User: How does this nanobody sit on the kinase TAO3?

Target: MRKGVPRDPEIADLFYKDDPEELFIGLHEIGHGSFGAVYFATNAHTNEVVAIKKMSYSGKQAHEKWQDILKEVKFLQQLRHPNTIEYKGCYLKEHTAWVSQRTSIIF

Starting nanobody: EVQLVESGGGLVQPGGSLRLSCAASGRTLSIIIMAWYRQAPGKGRELVAGIDREGIIKYADSVKGRFTISRDNAKNTLYLQMNSLRPEDTAVYYCAAIDLVIVLSRLEIVGEFDYWGQGTLVTVSS

The two are predicted to dock like this:
Amino acid sequence: MRKGVPRDPEIADLFYKDDPEELFIGLHEIGHGSFGAVYFATNAHTNEVVAIKKMSYSGKQAHEKWQDILKEVKFLQQLRHPNTIEYKGCYLKEHTAWVSQRTSIIF
Amino acid sequence: EVQLVESGGGLVQPGGSLRLSCAASGRTLSIIIMAWYRQAPGKGRELVAGIDREGIIKYADSVKGRFTISRDNAKNTLYLQMNSLRPEDTAVYYCAAIDLVIVLSRLEIVGEFDYWGQGTLVTVSS
Repeated sequence: MRKGVPRDPEIADLFYKDDPEELFIGLHEIGHGSFGAVYFATNAHTNEVVAIKKMSYSGKQAHEKWQDILKEVKFLQQLRHPNTIEYKGCYLKEHTAWVSQRTSIIF
Repeated sequence: EVQLVESGGGLVQPGGSLRLSCAASGRTLSIIIMAWYRQAPGKGRELVAGIDREGIIKYADSVKGRFTISRDNAKNTLYLQMNSLRPEDTAVYYCAAIDLVIVLSRLEIVGEFDYWGQGTLVTVSS
């Protein structure tokens, strides 16, 4: 099943294979911005409350939106800093990227 | 948008106590950190105490053991209990908050608070 999984292995490796609709439960929206919507959710495997940022890359500007998502995911994977919101991973489902992040920073 | 309104400041003698309150209103679900800052005349703002969503607390060294930060989630209110007050605690005290949606929109290191109250003056003097 190729459900929008990128063909380039370097790009495909940026994303977890899990189905985010099964992994993240109890989603409730806490806000939205130009990028899309943000939710609090519980990771069903770790029981951790996380932030989920959903970003669509469909429609007229799908290529540009996809490139923006790739830039963000690559940036987040390389940055580990005490004053950042910790990146947990990214998932793909039906032309939507689900970016999982910690709900707070480490003081 | 979120609005923060401080109250509880006033004049108090050294060794006295005050309790500051910060009422938050508006879209507060996305607030991940709330904090108290203070600014003495002619000085910059400094962190006094902060608390995150999980209840993890940080205090400035100068107030540890004397000040207690707490939060009432049902009332959307942040508190600062100030005991054993000293003349050097004299300052305008500000409530501040970090909004997770704004942070996630910027792809930046978190270092600035998104919302600030108007401030409440605390004067510790004989």

Model: Mostly through CDR3, whose Leu100, Val101, Leu104 and Leu107 cover hydrophobic target residues including Phe40, Val38 and Phe75. Binder Val110 makes a backbone hydrogen bond with target Asn83, while CDR1 and CDR2 both reach target Phe107. All structures and binding effects here are computed, not measured. Numbering is sequential along each chain, and residues are the binder's unless assigned to the target.

User: Would you keep the Ile33→Ala + Ser105→Asp mutant or drop it?

Model: Keep it as the current lead; predicted binding improves. Ala33 in CDR1 still rests on target Ile105 and Phe107. Ser105 in CDR3 touched only target Phe35, whereas aspartate also reaches target Gly33 and hydrogen-bonds to target Ser34, including its backbone. A carboxylate plausibly suits this loop's hydrogen-bond donors, though neither replacement is tested alone.

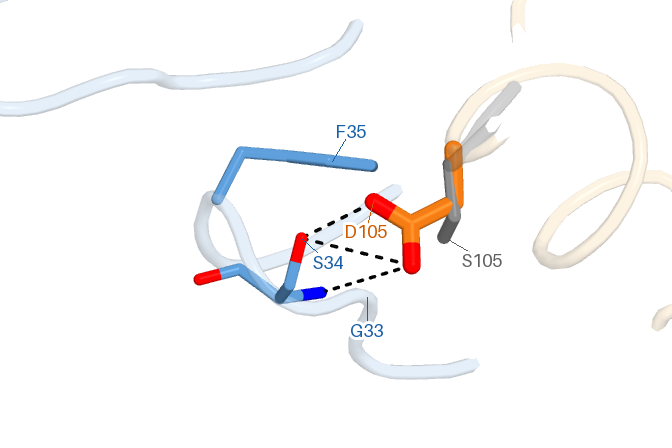
Ser105→Asp, with the old side chain gray, the new one orange, and target Gly33, Ser34 and Phe35 blue. Each close-up shows one of several predicted models, with close polar atoms joined by dashes; the description keeps to bonds found in a majority of the models.

User: Does Asp52→Tyr + Arg53→Trp + Leu104→Tyr weaken predicted binding?

Model: Yes, greatly, and no reliable complex emerges. In CDR2, Asp52 grazed the target and Arg53 lay against target Phe40, while Leu104 nestled among target Lys53, Ile85 and Gln101. The aromatic rings may be too bulky.

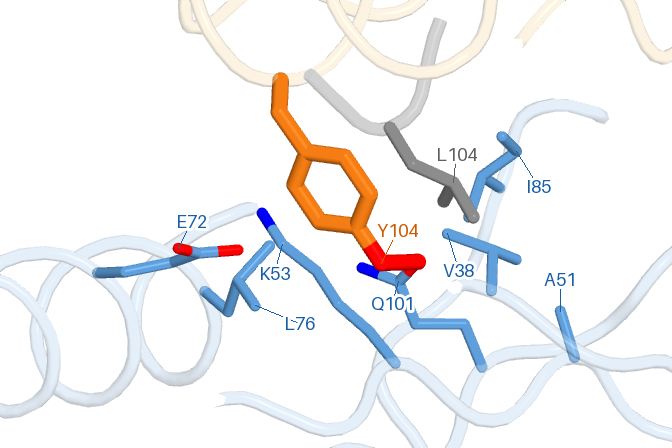
Leu104→Tyr among target Val38, Lys53, Ile85 and Gln101.

User: Is complex formation favored or disfavored by Arg53→Ile + Leu107→Gly + Glu108→Gly?

Model: Favored in the prediction, so this becomes the current lead. Ile53 keeps the contact with target Phe40, now without a charge. Gly107 gives up most of leucine's contact with the target helix at Phe75 and Leu76. Glu108 had no steady partner, but Gly108 hydrogen-bonds backbone to backbone with target Ile85. Glycine's flexibility may let the loop settle there.

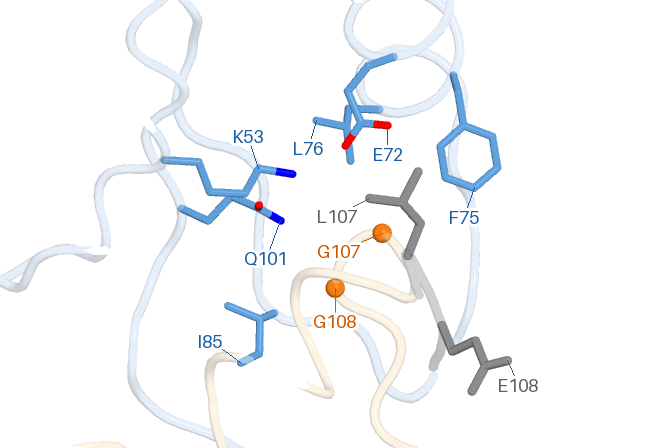
Leu107→Gly + Glu108→Gly near target Phe75, Leu76 and Ile85.

User: Sort Leu104→Arg + Gly107→Ser by prediction: stronger binder, weaker binder, or no change.

Model: A far weaker predicted binder, with no dependable placement. Leu104 sat against target Phe35, Val38, Lys53 and Gln101, so arginine would bring positive charge beside greasy residues and a lysine. Serine might also restrict the loop where Gly107 skimmed the target helix.

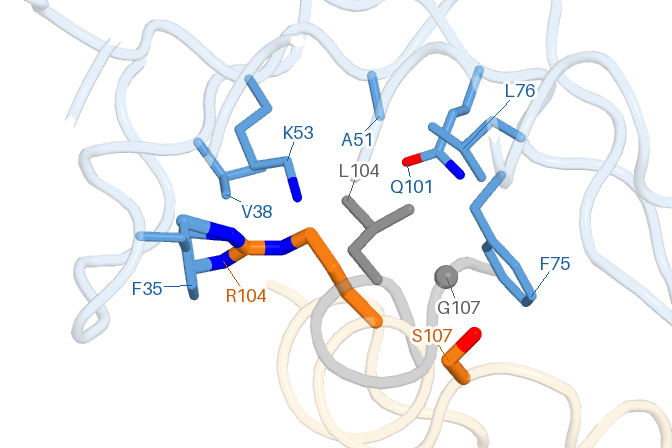
Leu104→Arg + Gly107→Ser with target Phe35, Val38, Lys53 and Phe75.

User: Ala33→Tyr + Ile53→Phe would impair recognition of the target. True?

Model: True, predicted recognition is badly impaired, and the binding geometry is uncertain. Ala33 adjoined target Ile105 and Phe107, and Ile53 met target Phe40. One or both sites may lack room for a ring.

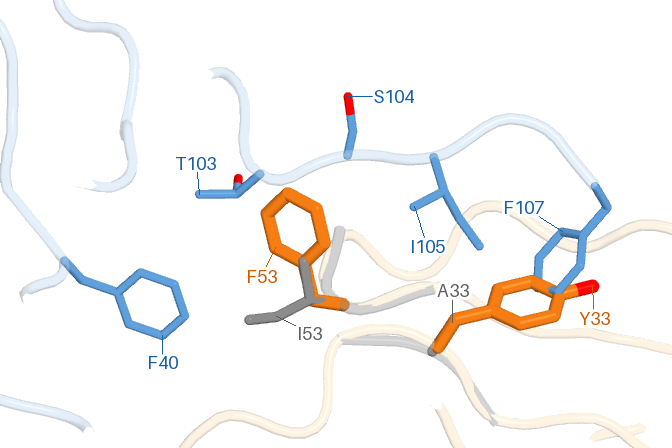
Ala33→Tyr + Ile53→Phe laid onto the current lead's pose, near target Phe40, Ile105 and Phe107.

User: Does Ser30→Gly + Ile53→Arg + Ile98→Gln sacrifice predicted binding strength?

Model: Yes, computed strength falls. Gly30 in CDR1 loosens serine's contact with target Ile30, and Gln98 in CDR3 loses a faint touch on target Ile105. Arg53 still meets target Phe40, though isoleucine may suit that ring better. Contacts also shift elsewhere, leaving the cause unclear.

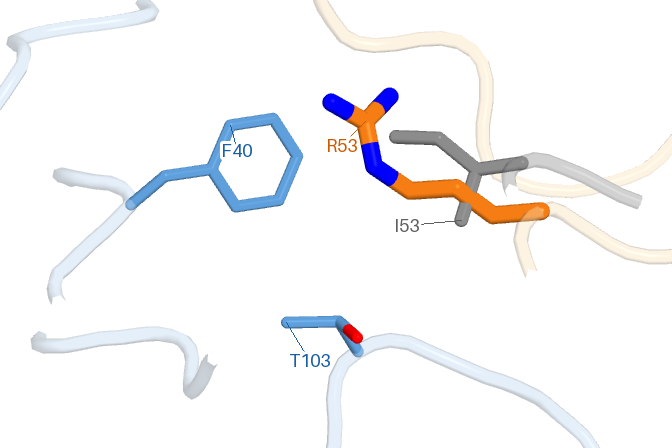
Ile53→Arg beside target Phe40 and Thr103.

User: Would you keep or drop Ile32→Lys + Leu104→Glu?

Model: Drop it; predicted binding suffers severely, and no trustworthy arrangement appears. Ile32 in CDR1 brushed target Phe40, Ile85 and Ile105, while Leu104 covered target Phe35 and Val38. Burying charges there is probably costly, even with target Lys53 near the glutamate.

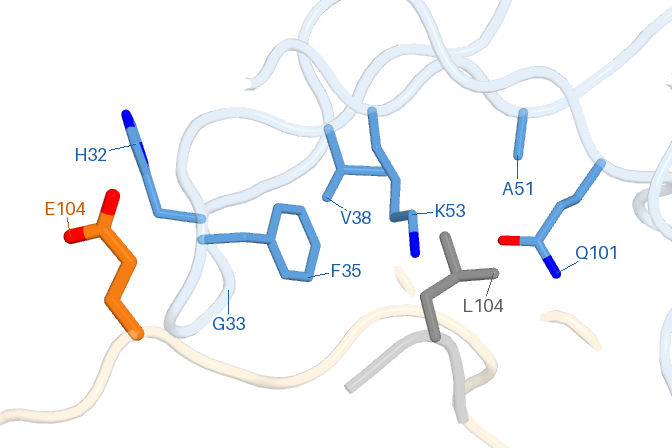
Leu104→Glu superimposed on the current lead's pose, with target Phe35, Val38 and Lys53.

User: Is Leu29→Val + Val101→Asn expected to weaken binding?

Model: Yes, by a large predicted margin. Val29 in CDR1 retains the contact with target Ile30, but Asn101 only grazes target Gly31 and Val38, where valine sat snugly. A polar amide seems ill suited to this nonpolar strand surface. Asp105 also loses a hydrogen bond to target Ser34.

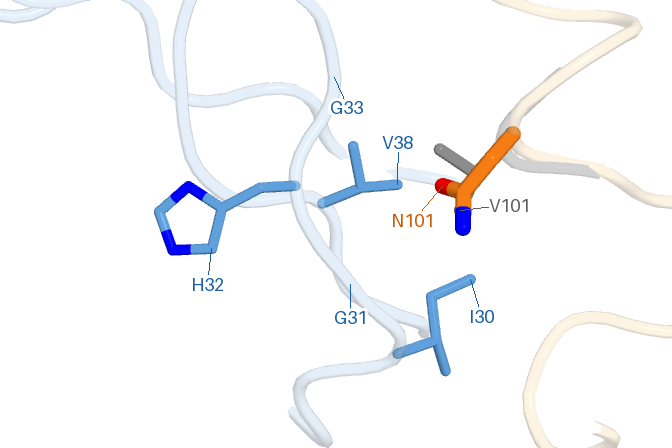
Val101→Asn beside target Ile30, Gly31 and Val38.

User: Does Lys58→Arg + Ile98→Phe favor or disfavor complex formation?

Model: Formation is predicted to be strongly disfavored, with no convincing fit. Lys58 in CDR2 lay along target Phe107 and hydrogen-bonded to its backbone, and Ile98 lightly touched target Ile105. Larger side chains might crowd this segment.

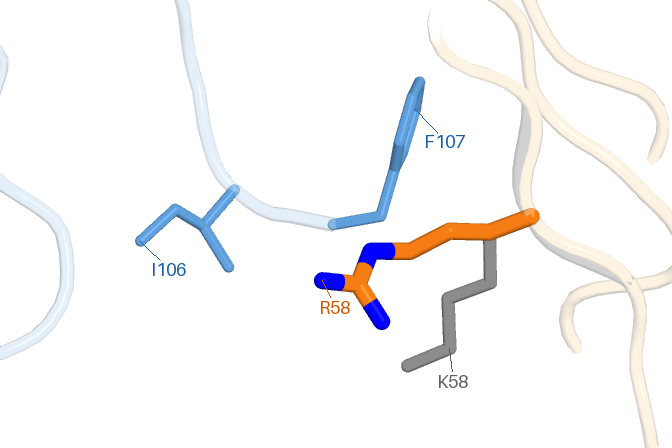
Lys58→Arg placed on the current lead's pose, beside target Ile106 and Phe107.

User: Which predicted bin fits Glu54→Asp + Phe113→Thr: stronger, weaker, or unchanged?

Model: Much weaker, as modelled. At position 54 in CDR2, the shorter acid trades target Ser104 for target Val49. Thr113 in CDR3 loses phenylalanine's contact with target Phe107, probably a useful pairing of rings. Asp105 also loses its bond to the backbone of target Ser34.

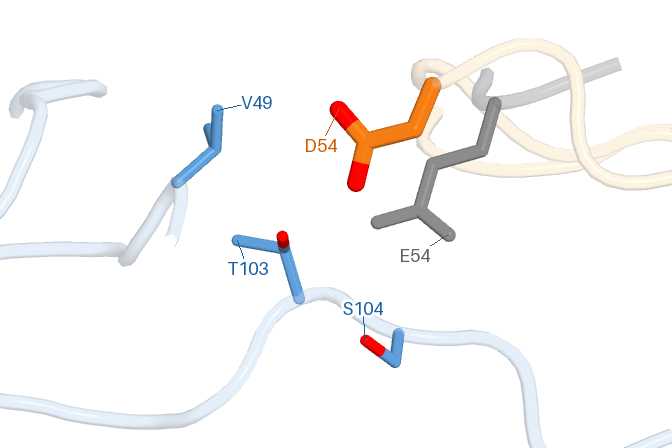
Glu54→Asp near target Val49, Thr103 and Ser104.

User: True or false: Val101→Ile + Phe113→Ile would impair recognition?

Model: True; predicted recognition drops sharply, and the nanobody cannot be placed reliably. Val101 rested on target Gly31 and Val38, and Phe113 on target Phe107. Both sites stay hydrophobic, so shape or the missing ring may matter.

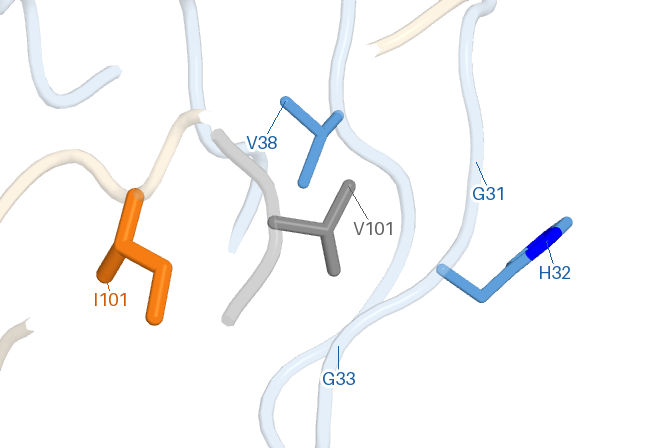
Val101→Ile overlaid on the current lead's pose, near target Gly31 and Val38.

User: Does Ile51→Trp + Phe113→Val cost modelled binding strength?

Model: Yes, the predicted loss is large, with no credible docking. Ile51 in CDR2 only skimmed target Phe107. Tryptophan may be too big there, while Val113 removes the ring that met the same target residue.

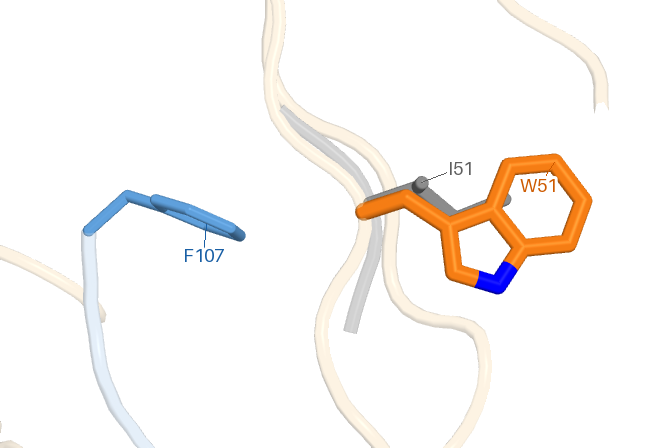
Ile51→Trp laid onto the current lead's pose, beside target Phe107.

User: Keep or drop Asp52→Glu + Ile56→Arg + Leu104→Trp?

Model: Drop it; expected binding is far poorer, and the complex is ill defined. Asp52 and Ile56 in CDR2 made only glancing contacts around target Phe107. Leu104 was more closely surrounded, so tryptophan overfilling its space by target Val38 and Lys53 is a reasonable guess.

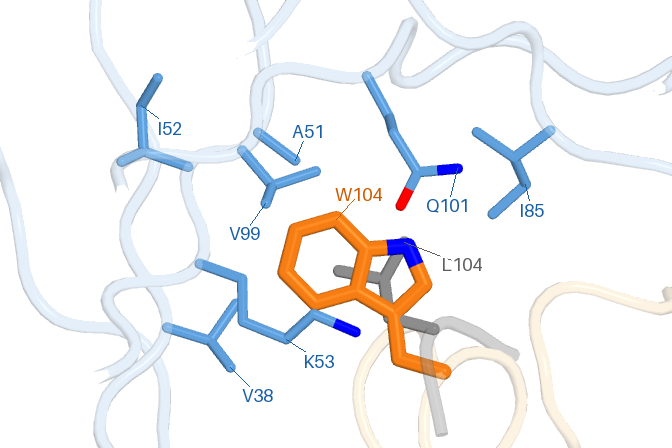
Leu104→Trp among target Val38, Ala51, Lys53 and Gln101.

User: Does Leu104→His + Asp105→Ser weaken computed binding?

Model: Yes, it is predicted to be far weaker, without a settled orientation. Histidine puts a polar ring in leucine's largely nonpolar niche, and serine removes the carboxylate beside target Ser34. Either could be responsible.

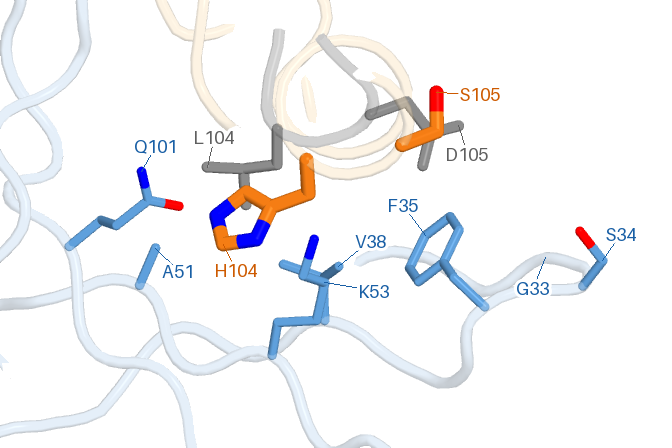
Leu104→His + Asp105→Ser with target Ser34, Phe35, Val38 and Lys53.

User: Is the complex favored or disfavored by Ile53→Trp + Gly108→Leu?

Model: Disfavored, according to the prediction. Position 53 leaves target Phe40 for target Val49 and Thr103. Leu108 touches target Asn83, Thr84, Ile85 and Ile105 but lacks glycine's backbone bond, and Val110 loses its own to target Asn83. The added packing apparently fails to repay these losses.

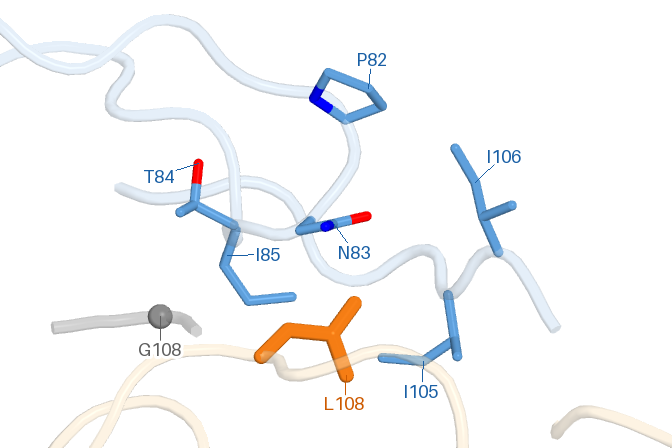
Gly108→Leu, with the old binder laid onto the new pose, near target Asn83, Thr84, Ile85 and Ile105.

User: Does Val101→Ile + Val110→Ile sacrifice expected binding strength?

Model: No, predicted strength improves, making this the current lead. Ile101 still covers target Gly31 and Val38. Ile110 keeps the backbone bond to target Asn83 and the contacts with target Ile85 and Ile105, and adds target Thr84. Slightly larger branched side chains may fill these surfaces better. Since Ile101 is tolerated here, Phe113→Ile is the likelier culprit in their earlier pairing.

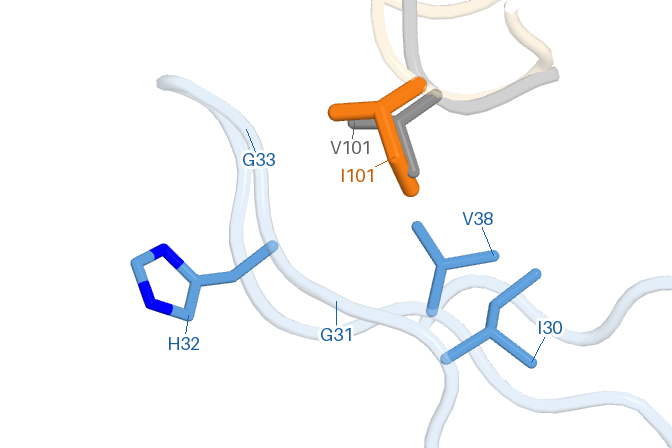
Val101→Ile beside target Ile30, Gly31 and Val38.

User: Which design is best overall?

Model: That one, with a confidently modelled interface and far better predicted binding than the start. It carries Ile33→Ala + Arg53→Ile + Val101→Ile + Ser105→Asp + Leu107→Gly + Glu108→Gly + Val110→Ile.

Sequence: EVQLVESGGGLVQPGGSLRLSCAASGRTLSIIAMAWYRQAPGKGRELVAGIDIEGIIKYADSVKGRFTISRDNAKNTLYLQMNSLRPEDTAVYYCAAIDLIIVLDRGGIIGEFDYWGQGTLVTVSS

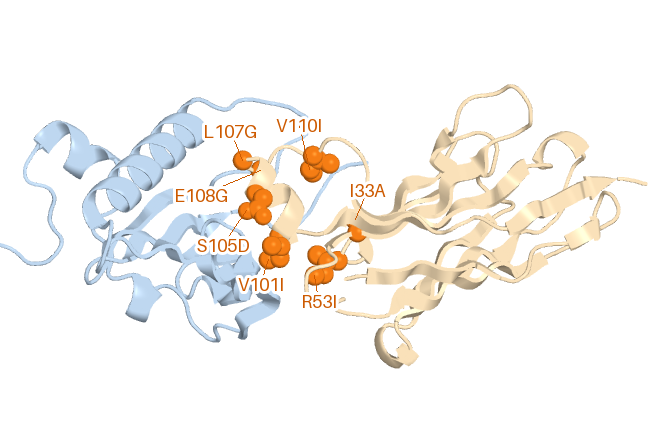
The final complex, target pale blue and binder pale orange, with side chains that differ from the start as orange spheres.

User: What does this target want from a binder?

Model: The replacements come in groups, so individual roles are inferred. The predictions favor branched hydrophobic residues against the target's strands: Ile53 on target Phe40, and Ile101 and Leu104 around target Val38. They also favor hydrogen bonds from Asp105 to target Ser34, and from the backbones of Gly108 and Ile110 to target Ile85 and Asn83. Around target Phe107, they prefer small Ala33, hydrogen-bonding Lys58 and aromatic Phe113. They argue against rings at 33 or 53, a polar residue at 101, charge or rings at 104, bulk at 108, and losing the ring at 113.